Scientist: Which surface of cystatin A does this nanobody cover?

The target sequence is: MMPGGLTEAKPATPEVQEIANEVKPQLEEKTNETYQEFEAVEYKTQVVAGINYYIKVRVGDNSYIHLKIFKGLPGQNPTLTLTGYQTDKSKDDELTGF

The starting nanobody is: EVQLVESGGRLVRTGGSLRLSCAASGLTGGFDGISWFRQAPGKEREVVALIDIERNGKWHADFVKGRFTISRDNAKNTVYLQMNSLKPEDTAVYYCARMNVAKGGNYDHWGQGTQVTVSS

Here is the predicted structure of the unmutated complex.
């Protein structure tokens, strides 16, 4: 991912938390984990043939996961898709393109 | 407050060119997308193009690819739609709309529209 493709990080909003919540089952299936805490803390976006959301999610004390989520534009499939993730992140690990 | 004002729509002949403008104000925060939509009589509104205001990432619908180009003037908070090789099927009211990425990528502000008519 080129640096010019991602926005600056922004604090998560309730709507960004809802995006994270919607893909949580997909993440839990892929990681074989059940996350008791799942708080979106910040996010970046990228325009593609839709919008990629990169969301930093707190899953424990100093325990974070980065999610990559695709949202289609109106008239496309409205399903949010977990397209990538990175586990074992810390609070200070920056969201990057992956 | 976000305000969007379209201009530039008019009557043009098939094969002609036209540039639409979307003057945007109140885009504080700088992380929103601007899309062009169009709506022809009796049809549903459809997305034509999208630009990311912060990073200038761009997308164009397949039915306009190679003919229309979204762009932005960094100095003027204005988004453009350059329309080339116009066809009668491009006749529609064209709207610009703000995509609010903080609110999940929903469109929360719309302009009033500008009429484009392509004659044979």
């Amino acid at each position: 991912m080129m640096p010019g493709g991602l926005t600056e990080a922004k604090p998560a909003t309730p709507e960004v938390q809802e995006i994270a919540n919607e893909v949580k089952p997909q993440l839990e299936e892929k990681t074989n984990e059940t996350y008791q805490e799942f708080e979106a803390v910040e996010y970046k976006t990228q325009v593609v043939a839709g919008i990629n959301y990169y969301i930093k999610v707190r899953v424990g004390d100093n325990s974070y996961i980065h999610l990559k989520i695709f949202k289609g534009l109106p008239g496309q499939n409205p399903t949010l898709t977990l397209t990538g993730y990175q586990t074992d992140k810390s609070k200070d690990d920056e969201l990057t393109g992956f | 407050e976000v305000q969007l004002v379209e201009s530039g729509g008019r009557l043009v002949r098939t094969g002609g060119s036209l540039r639409l403008s979307c003057a945007a104000s109140g885009l504080t925060g700088g992380f929103d997308g601007i899309s062009w939509f169009r709506q022809a009589p009796g049809k549903e509104r459809e997305v034509v193009a999208l630009i990311d205001i912060e990073r200038n990432g761009k997308w164009h619908a397949d039915f306009v690819k190679g003919r229309f180009t979204i762009s932005r003037d960094n100095a003027k908070n204005t988004v453009y739609l350059q329309m080339n090789s116009l066809k009668p099927e491009d006749t529609a009211v064209y709207y610009c709309a703000r995509m609010n990425v903080a609110k999940g990528g929903n469109y929360d502000h719309w302009g009033q529209g500008t009429q484009v008519t392509v004659s044979s």

Colleague: It covers the target's N-terminal segment, one end of the helix, part of the sheet, and the loops around Val48 and Leu73. The binder's CDR2 lies against the N-terminal segment and both loops, while CDR3 reaches the sheet and helix. Numbering is sequential along each chain, with no antibody scheme. None of these binders has been made or assayed, so every structure and outcome is a prediction.

Scientist: What does the swap A102Y do?

Colleague: Ala102 in CDR3 hydrogen-bonds through its backbone to target Thr13. With tyrosine, the candidate scores far below the start, which remains the current lead. No reliable pose emerges, but a plausible reading is that a large ring cannot fit where the backbone comes so close.

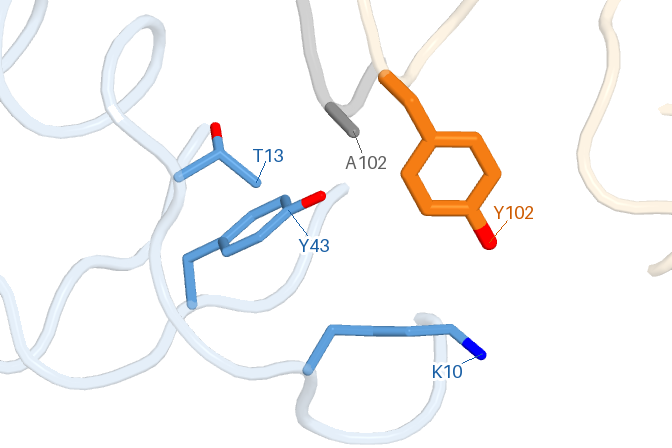
A102Y beside target Lys10, Thr13 and Tyr43, with the old side chain gray, the new one orange and target residues blue. In every panel, a dashed line is a polar contact in that particular model; a bond that most other predictions lack is treated as absent in the text.

Scientist: And K103E with G104Y?

Colleague: In CDR3, Lys103 rests against target Glu15, and the Gly104 backbone hydrogen-bonds to target Lys71. Predicted affinity is much lower, and the binder cannot be placed with confidence. Glutamate may repel Glu15, or tyrosine may crowd the backbone contact; the pair does not separate these effects.

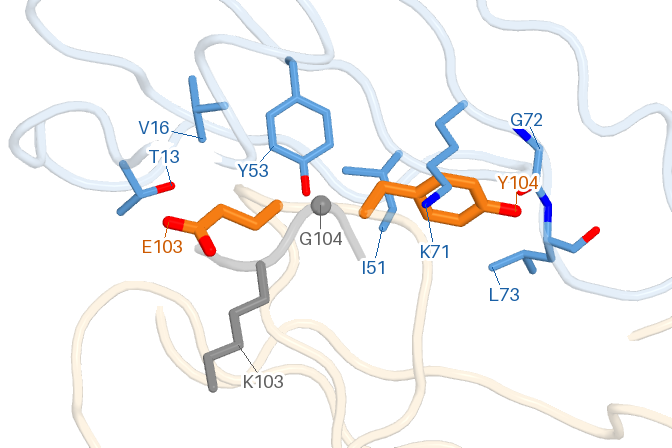
G104Y and K103E laid onto the earlier design's pose, near target Thr13, Val16, Tyr53 and Lys71.

Scientist: What about R55Y in CDR2?

Colleague: Arg55 lies along the target from Gly4 to Thr7. This candidate scores below the start. Tyrosine keeps Gly5 through Thr7 and hydrogen-bonds to the target's Glu8 backbone, while binder Glu54 loses its bond there and binder Asp32 gains a salt bridge to target Lys10. A rigid ring probably follows this stretch less well than flexible arginine.

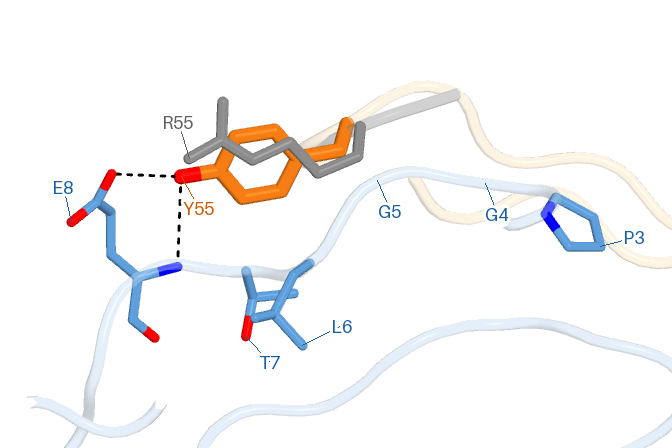
R55Y alongside target Pro3 through Glu8.

Scientist: How does K58F fare?

Colleague: Lys58, also in CDR2, has no lasting contact with the target. Predicted affinity is higher with phenylalanine, so this becomes the current lead. Phe58 lies against target Met2, and their backbones share a hydrogen bond. The ring likely gives methionine a nonpolar partner, helping to hold the target's N-terminus.

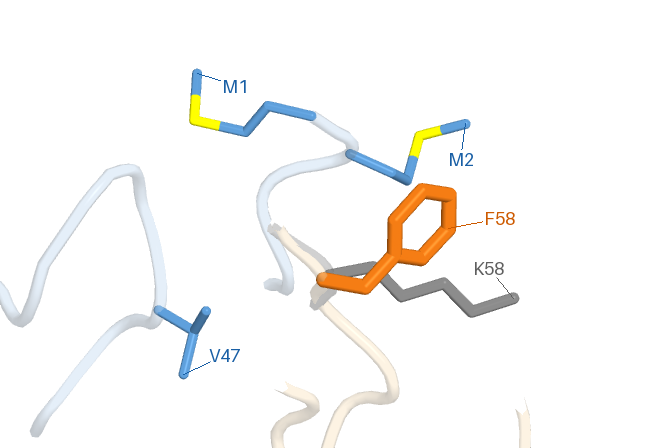
K58F with target Met1, Met2 and Val47.

Scientist: Suppose L50D and V101I are added to that.

Colleague: Leu50 in CDR2 touches target Val47 and Leu73. Val101 in CDR3 meets target Thr45, and its backbone bonds to target Tyr53. The pair scores far below the current lead and yields no dependable pose. Burying a charge among nonpolar side chains is the likelier problem, though the larger isoleucine could contribute.

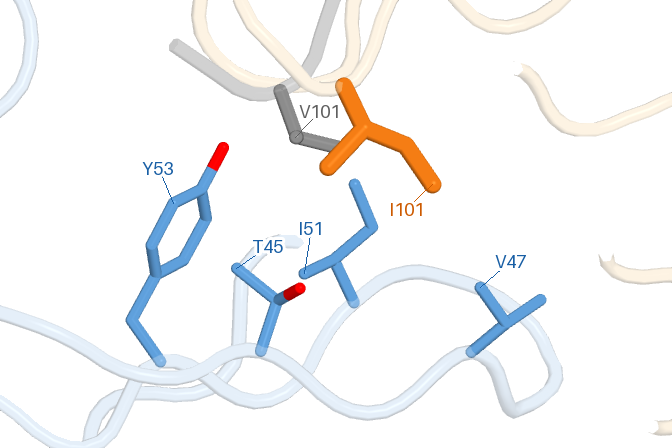
V101I among target Thr45, Val47, Ile51 and Tyr53.

Scientist: What happens with D52W and G105Y?

Colleague: Asp52 in CDR2 sits against target Val47, and Gly105 in CDR3 makes a backbone hydrogen bond to target Tyr53. Here predicted affinity is far lower, with the binding arrangement left uncertain. Both swaps add large rings where the proteins already meet, so either could cause crowding.

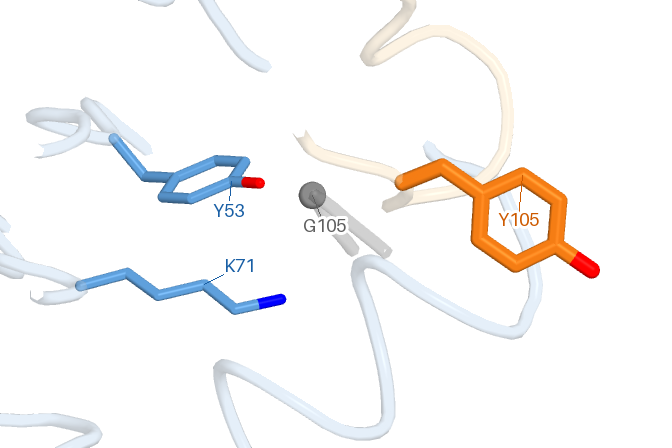
G105Y next to target Tyr53 and Lys71.

Scientist: And F31G, over in CDR1?

Colleague: Phe31 makes no consistent target contact. The candidate scores above the current lead and replaces it, carrying K58F along. Gly31 only grazes target Lys10, but binder Arg55 gains a salt bridge to target Glu8. Removing the ring may let the neighboring loops settle differently.

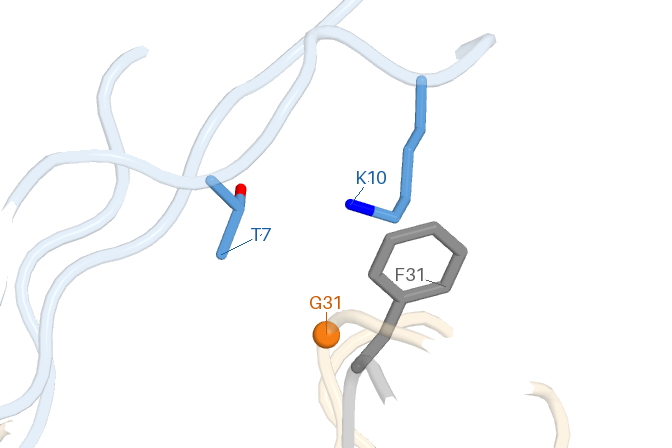
F31G near target Thr7 and Lys10.

Scientist: What comes of K103R?

Colleague: Binder Lys103 leans on Glu15 in the target's helix. Predicted affinity is essentially unchanged, so lysine stays. Arginine keeps the contact and forms a salt bridge with Glu15, but either positive side chain seems to suit this acidic spot.

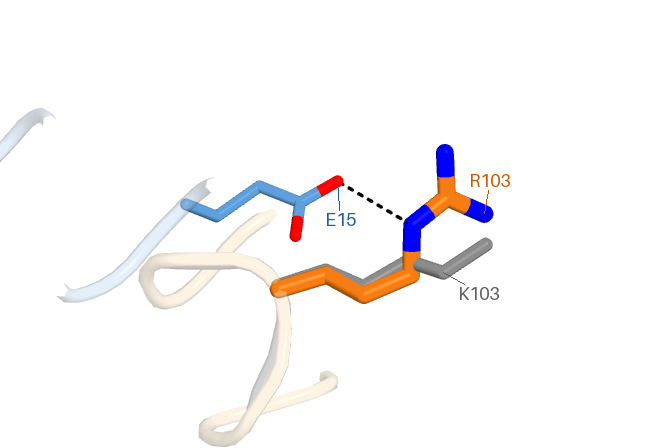
K103R beside target Glu15.

Scientist: How about R55N together with G57V?

Colleague: Binder Arg55 now spans target Gly4 to Thr7, bonds to the Leu6 backbone and pairs with Glu8. Its CDR2 neighbor Gly57 brushes target Met2, Pro3, Gly4 and Val47. The result scores far below the current lead. Asn55 holds only target Gly5, and Val57 meets target Val47. Binder Phe58 loses its backbone bond to Met2, and binder Trp59 leaves target Met1. Shorter reach at 55, added bulk at 57, or both may dislodge the target's N-terminus.

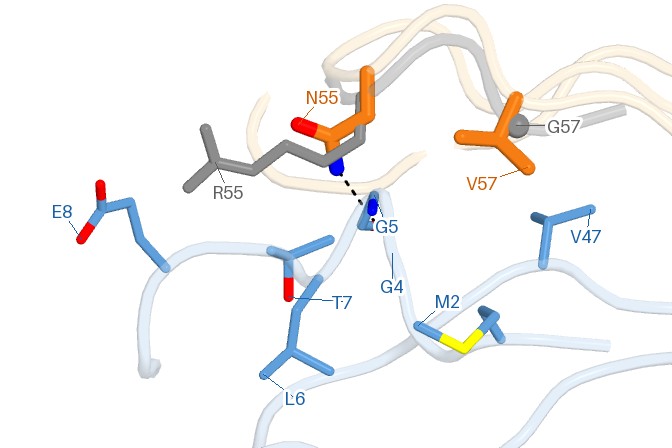
R55N and G57V with target Met2, Gly4 through Glu8, and Val47.

Scientist: What does W59I do?

Colleague: Trp59 in CDR2 covers target Met1, Val48, Ala49 and Leu73. Isoleucine gives lower predicted affinity. It keeps those partners except Val48, while binder Leu50 loses target Leu73 and binder Asn106 loses a hydrogen bond to target Lys71. The broad indole probably fills the space between the target's loops more fully.

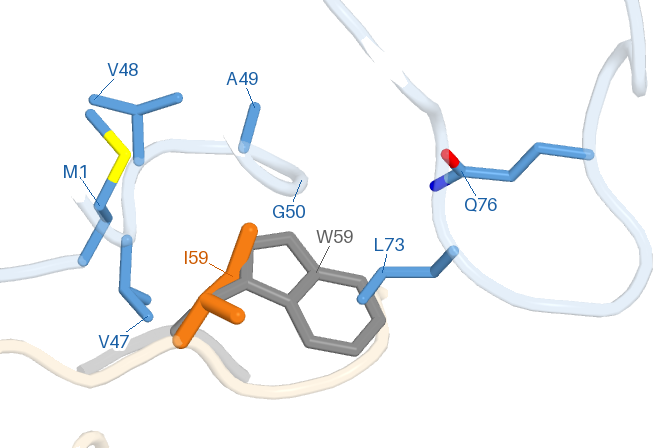
W59I among target Met1, Val48, Ala49, Leu73 and Gln76.

Scientist: And R55L with G57L?

Colleague: Again, binder Arg55 follows the target's N-terminal segment, with Gly57 lightly touching that segment and target Val47. This candidate also scores far below the current lead. Leu55 contacts target Gly5 through Thr7 without arginine's polar bonds, and Leu57 merely skims Gly5 and Val47. Binder Phe58 loses Met2 entirely, and Leu50 loses Leu73. Missing polar bonds and crowding at 57 are both plausible causes.

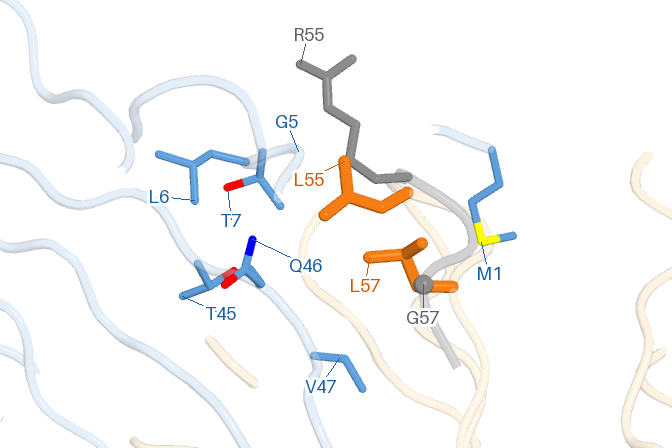
R55L and G57L near target Met1, Gly5 through Thr7, and Val47.

Scientist: Where does N56G plus G105A land?

Colleague: Asn56 in CDR2 has no regular target partner, and binder Gly105 has its backbone bond to target Tyr53. Predicted affinity is higher, and both swaps join the current lead. Ala105 keeps that bond and adds packing against Tyr53, while Gly56 stays out of contact. The methyl may fill a small gap, or glycine may ease the CDR2 turn; neither swap can be credited alone.

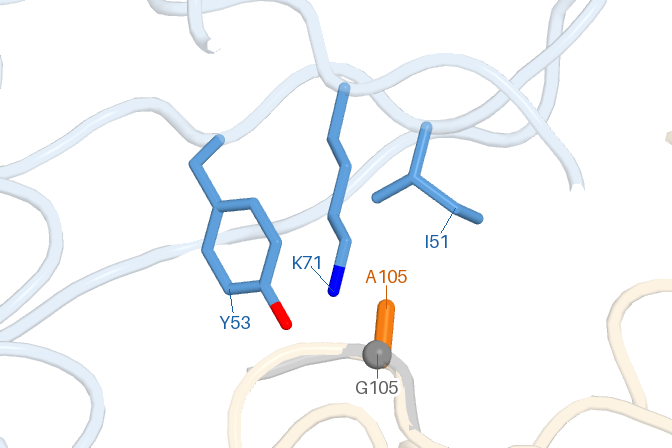
G105A with target Ile51, Tyr53 and Lys71.

Scientist: What about I53L?

Colleague: The binder's Ile53, in CDR2, does not steadily engage the target. The candidate scores about level with the current lead, so isoleucine remains. Leucine makes no lasting contact either, which presumably explains why such a similar side chain matters little.

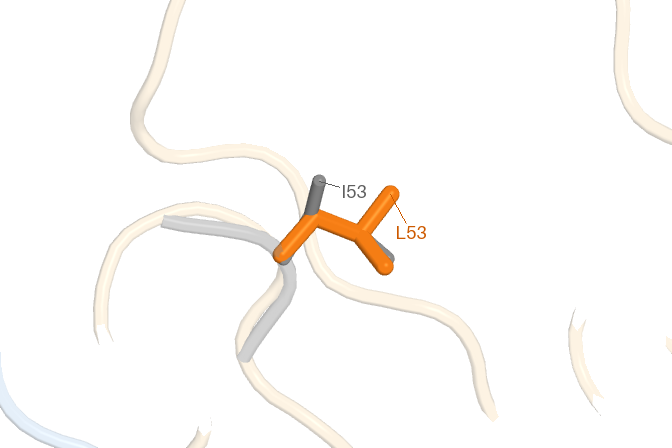
I53L, with no target residue close enough to be drawn.

Scientist: And G30D with G33P in CDR1?

Colleague: Gly30 just brushes target Lys10, and Gly33 has no stable contact. Together the swaps score above the current lead and are carried forward. Asp30 hydrogen-bonds through its backbone to Lys10, Pro33 presses on target Val47, and binder Leu50 gains target Gly50. Binder Glu54 gives up its contacts with target Thr7 and Glu8, also escaping Glu8's like charge. New packing, a stiffer loop or reduced repulsion could each help.

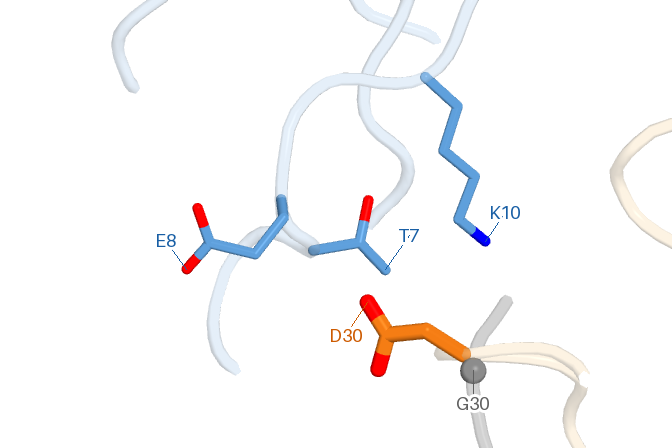
G30D near target Thr7, Glu8 and Lys10.

Scientist: How do R55S and K103Y compare?

Colleague: In the current lead, Arg55 covers target Gly5 to Thr7 and bonds to the Leu6 backbone, while Lys103 now has a salt bridge to target Glu15. Predicted affinity is much lower for this pair. Ser55 reaches only Gly5, and Tyr103 touches Glu15 without pairing charges. Binder Glu54 regains Thr7 and Glu8 and pairs with Lys10, but Asp30 loses its bond to Lys10, and Leu50 loses Gly50 and Leu73. Either long, positive side chain could be the important loss.

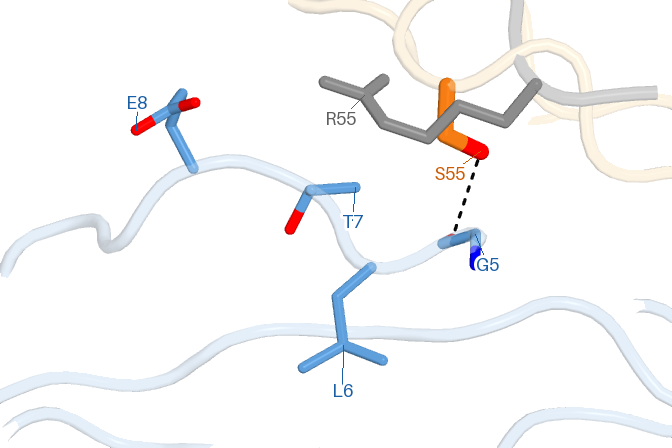
R55S alongside target Gly5 through Glu8.

Scientist: What does G31L do?

Colleague: Binder Gly31 makes only glancing contact with target Thr7, Lys10 and Thr45. Predicted affinity is about the same, so glycine stays. Leu31 finds no steady partner, and binder Asp30 trades its backbone bond to Lys10 for a salt bridge. The earlier gain at 31 may therefore reflect removing phenylalanine more than any need for glycine.

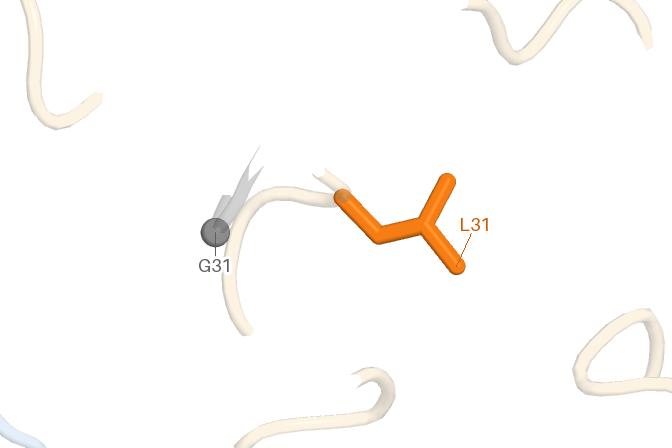
G31L with the old binder laid onto the new pose and no target residue near enough to be drawn.

Scientist: Which candidate ranks highest overall?

Colleague: The one carrying G30D, F31G, G33P, N56G, K58F and G105A. It scores far above the start, and its interface is predicted with confidence.

Its sequence is: EVQLVESGGRLVRTGGSLRLSCAASGLTGDGDPISWFRQAPGKEREVVALIDIERGGFWHADFVKGRFTISRDNAKNTVYLQMNSLKPEDTAVYYCARMNVAKGANYDHWGQGTQVTVSS

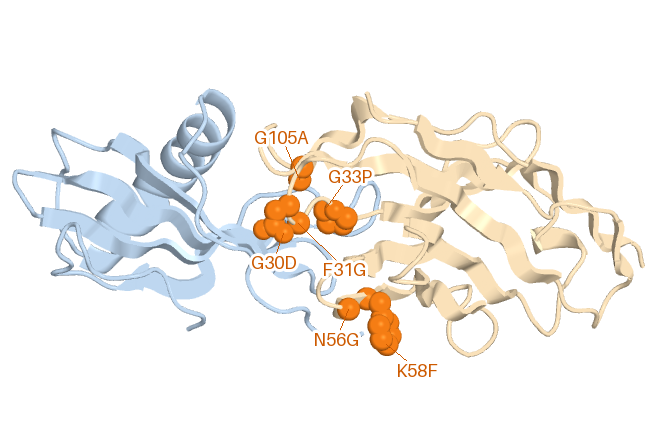
The whole final complex, with the target pale blue, the binder pale orange and side chains that differ from the start as orange spheres.

Scientist: So what does this target want from a binder?

Colleague: The predictions favor nonpolar cover for the target's loops and sheet. Binder Pro33 and Leu50 meet target Val47, the broad Trp59 spans Ala49 and Leu73, Phe37 and Tyr107 meet Pro74, and Met99 and Val101 meet Ile51. Of these binder positions, only 59 is varied alone.

Along the target's N-terminal segment, they favor a long, hydrogen-bonding arginine at binder position 55 and phenylalanine at 58. In CDR3, they favor small residues at 102, 104 and 105, where the backbone makes the hydrogen bonds, and lysine or arginine at 103 facing target Glu15.

They argue against tyrosine at 102, phenylalanine at 31, and replacing Arg55 or shrinking Trp59. With less certainty, because those swaps come in pairs, they also disfavor acids at 50 and 103, large rings at 52, 104 and 105, and added bulk at 57.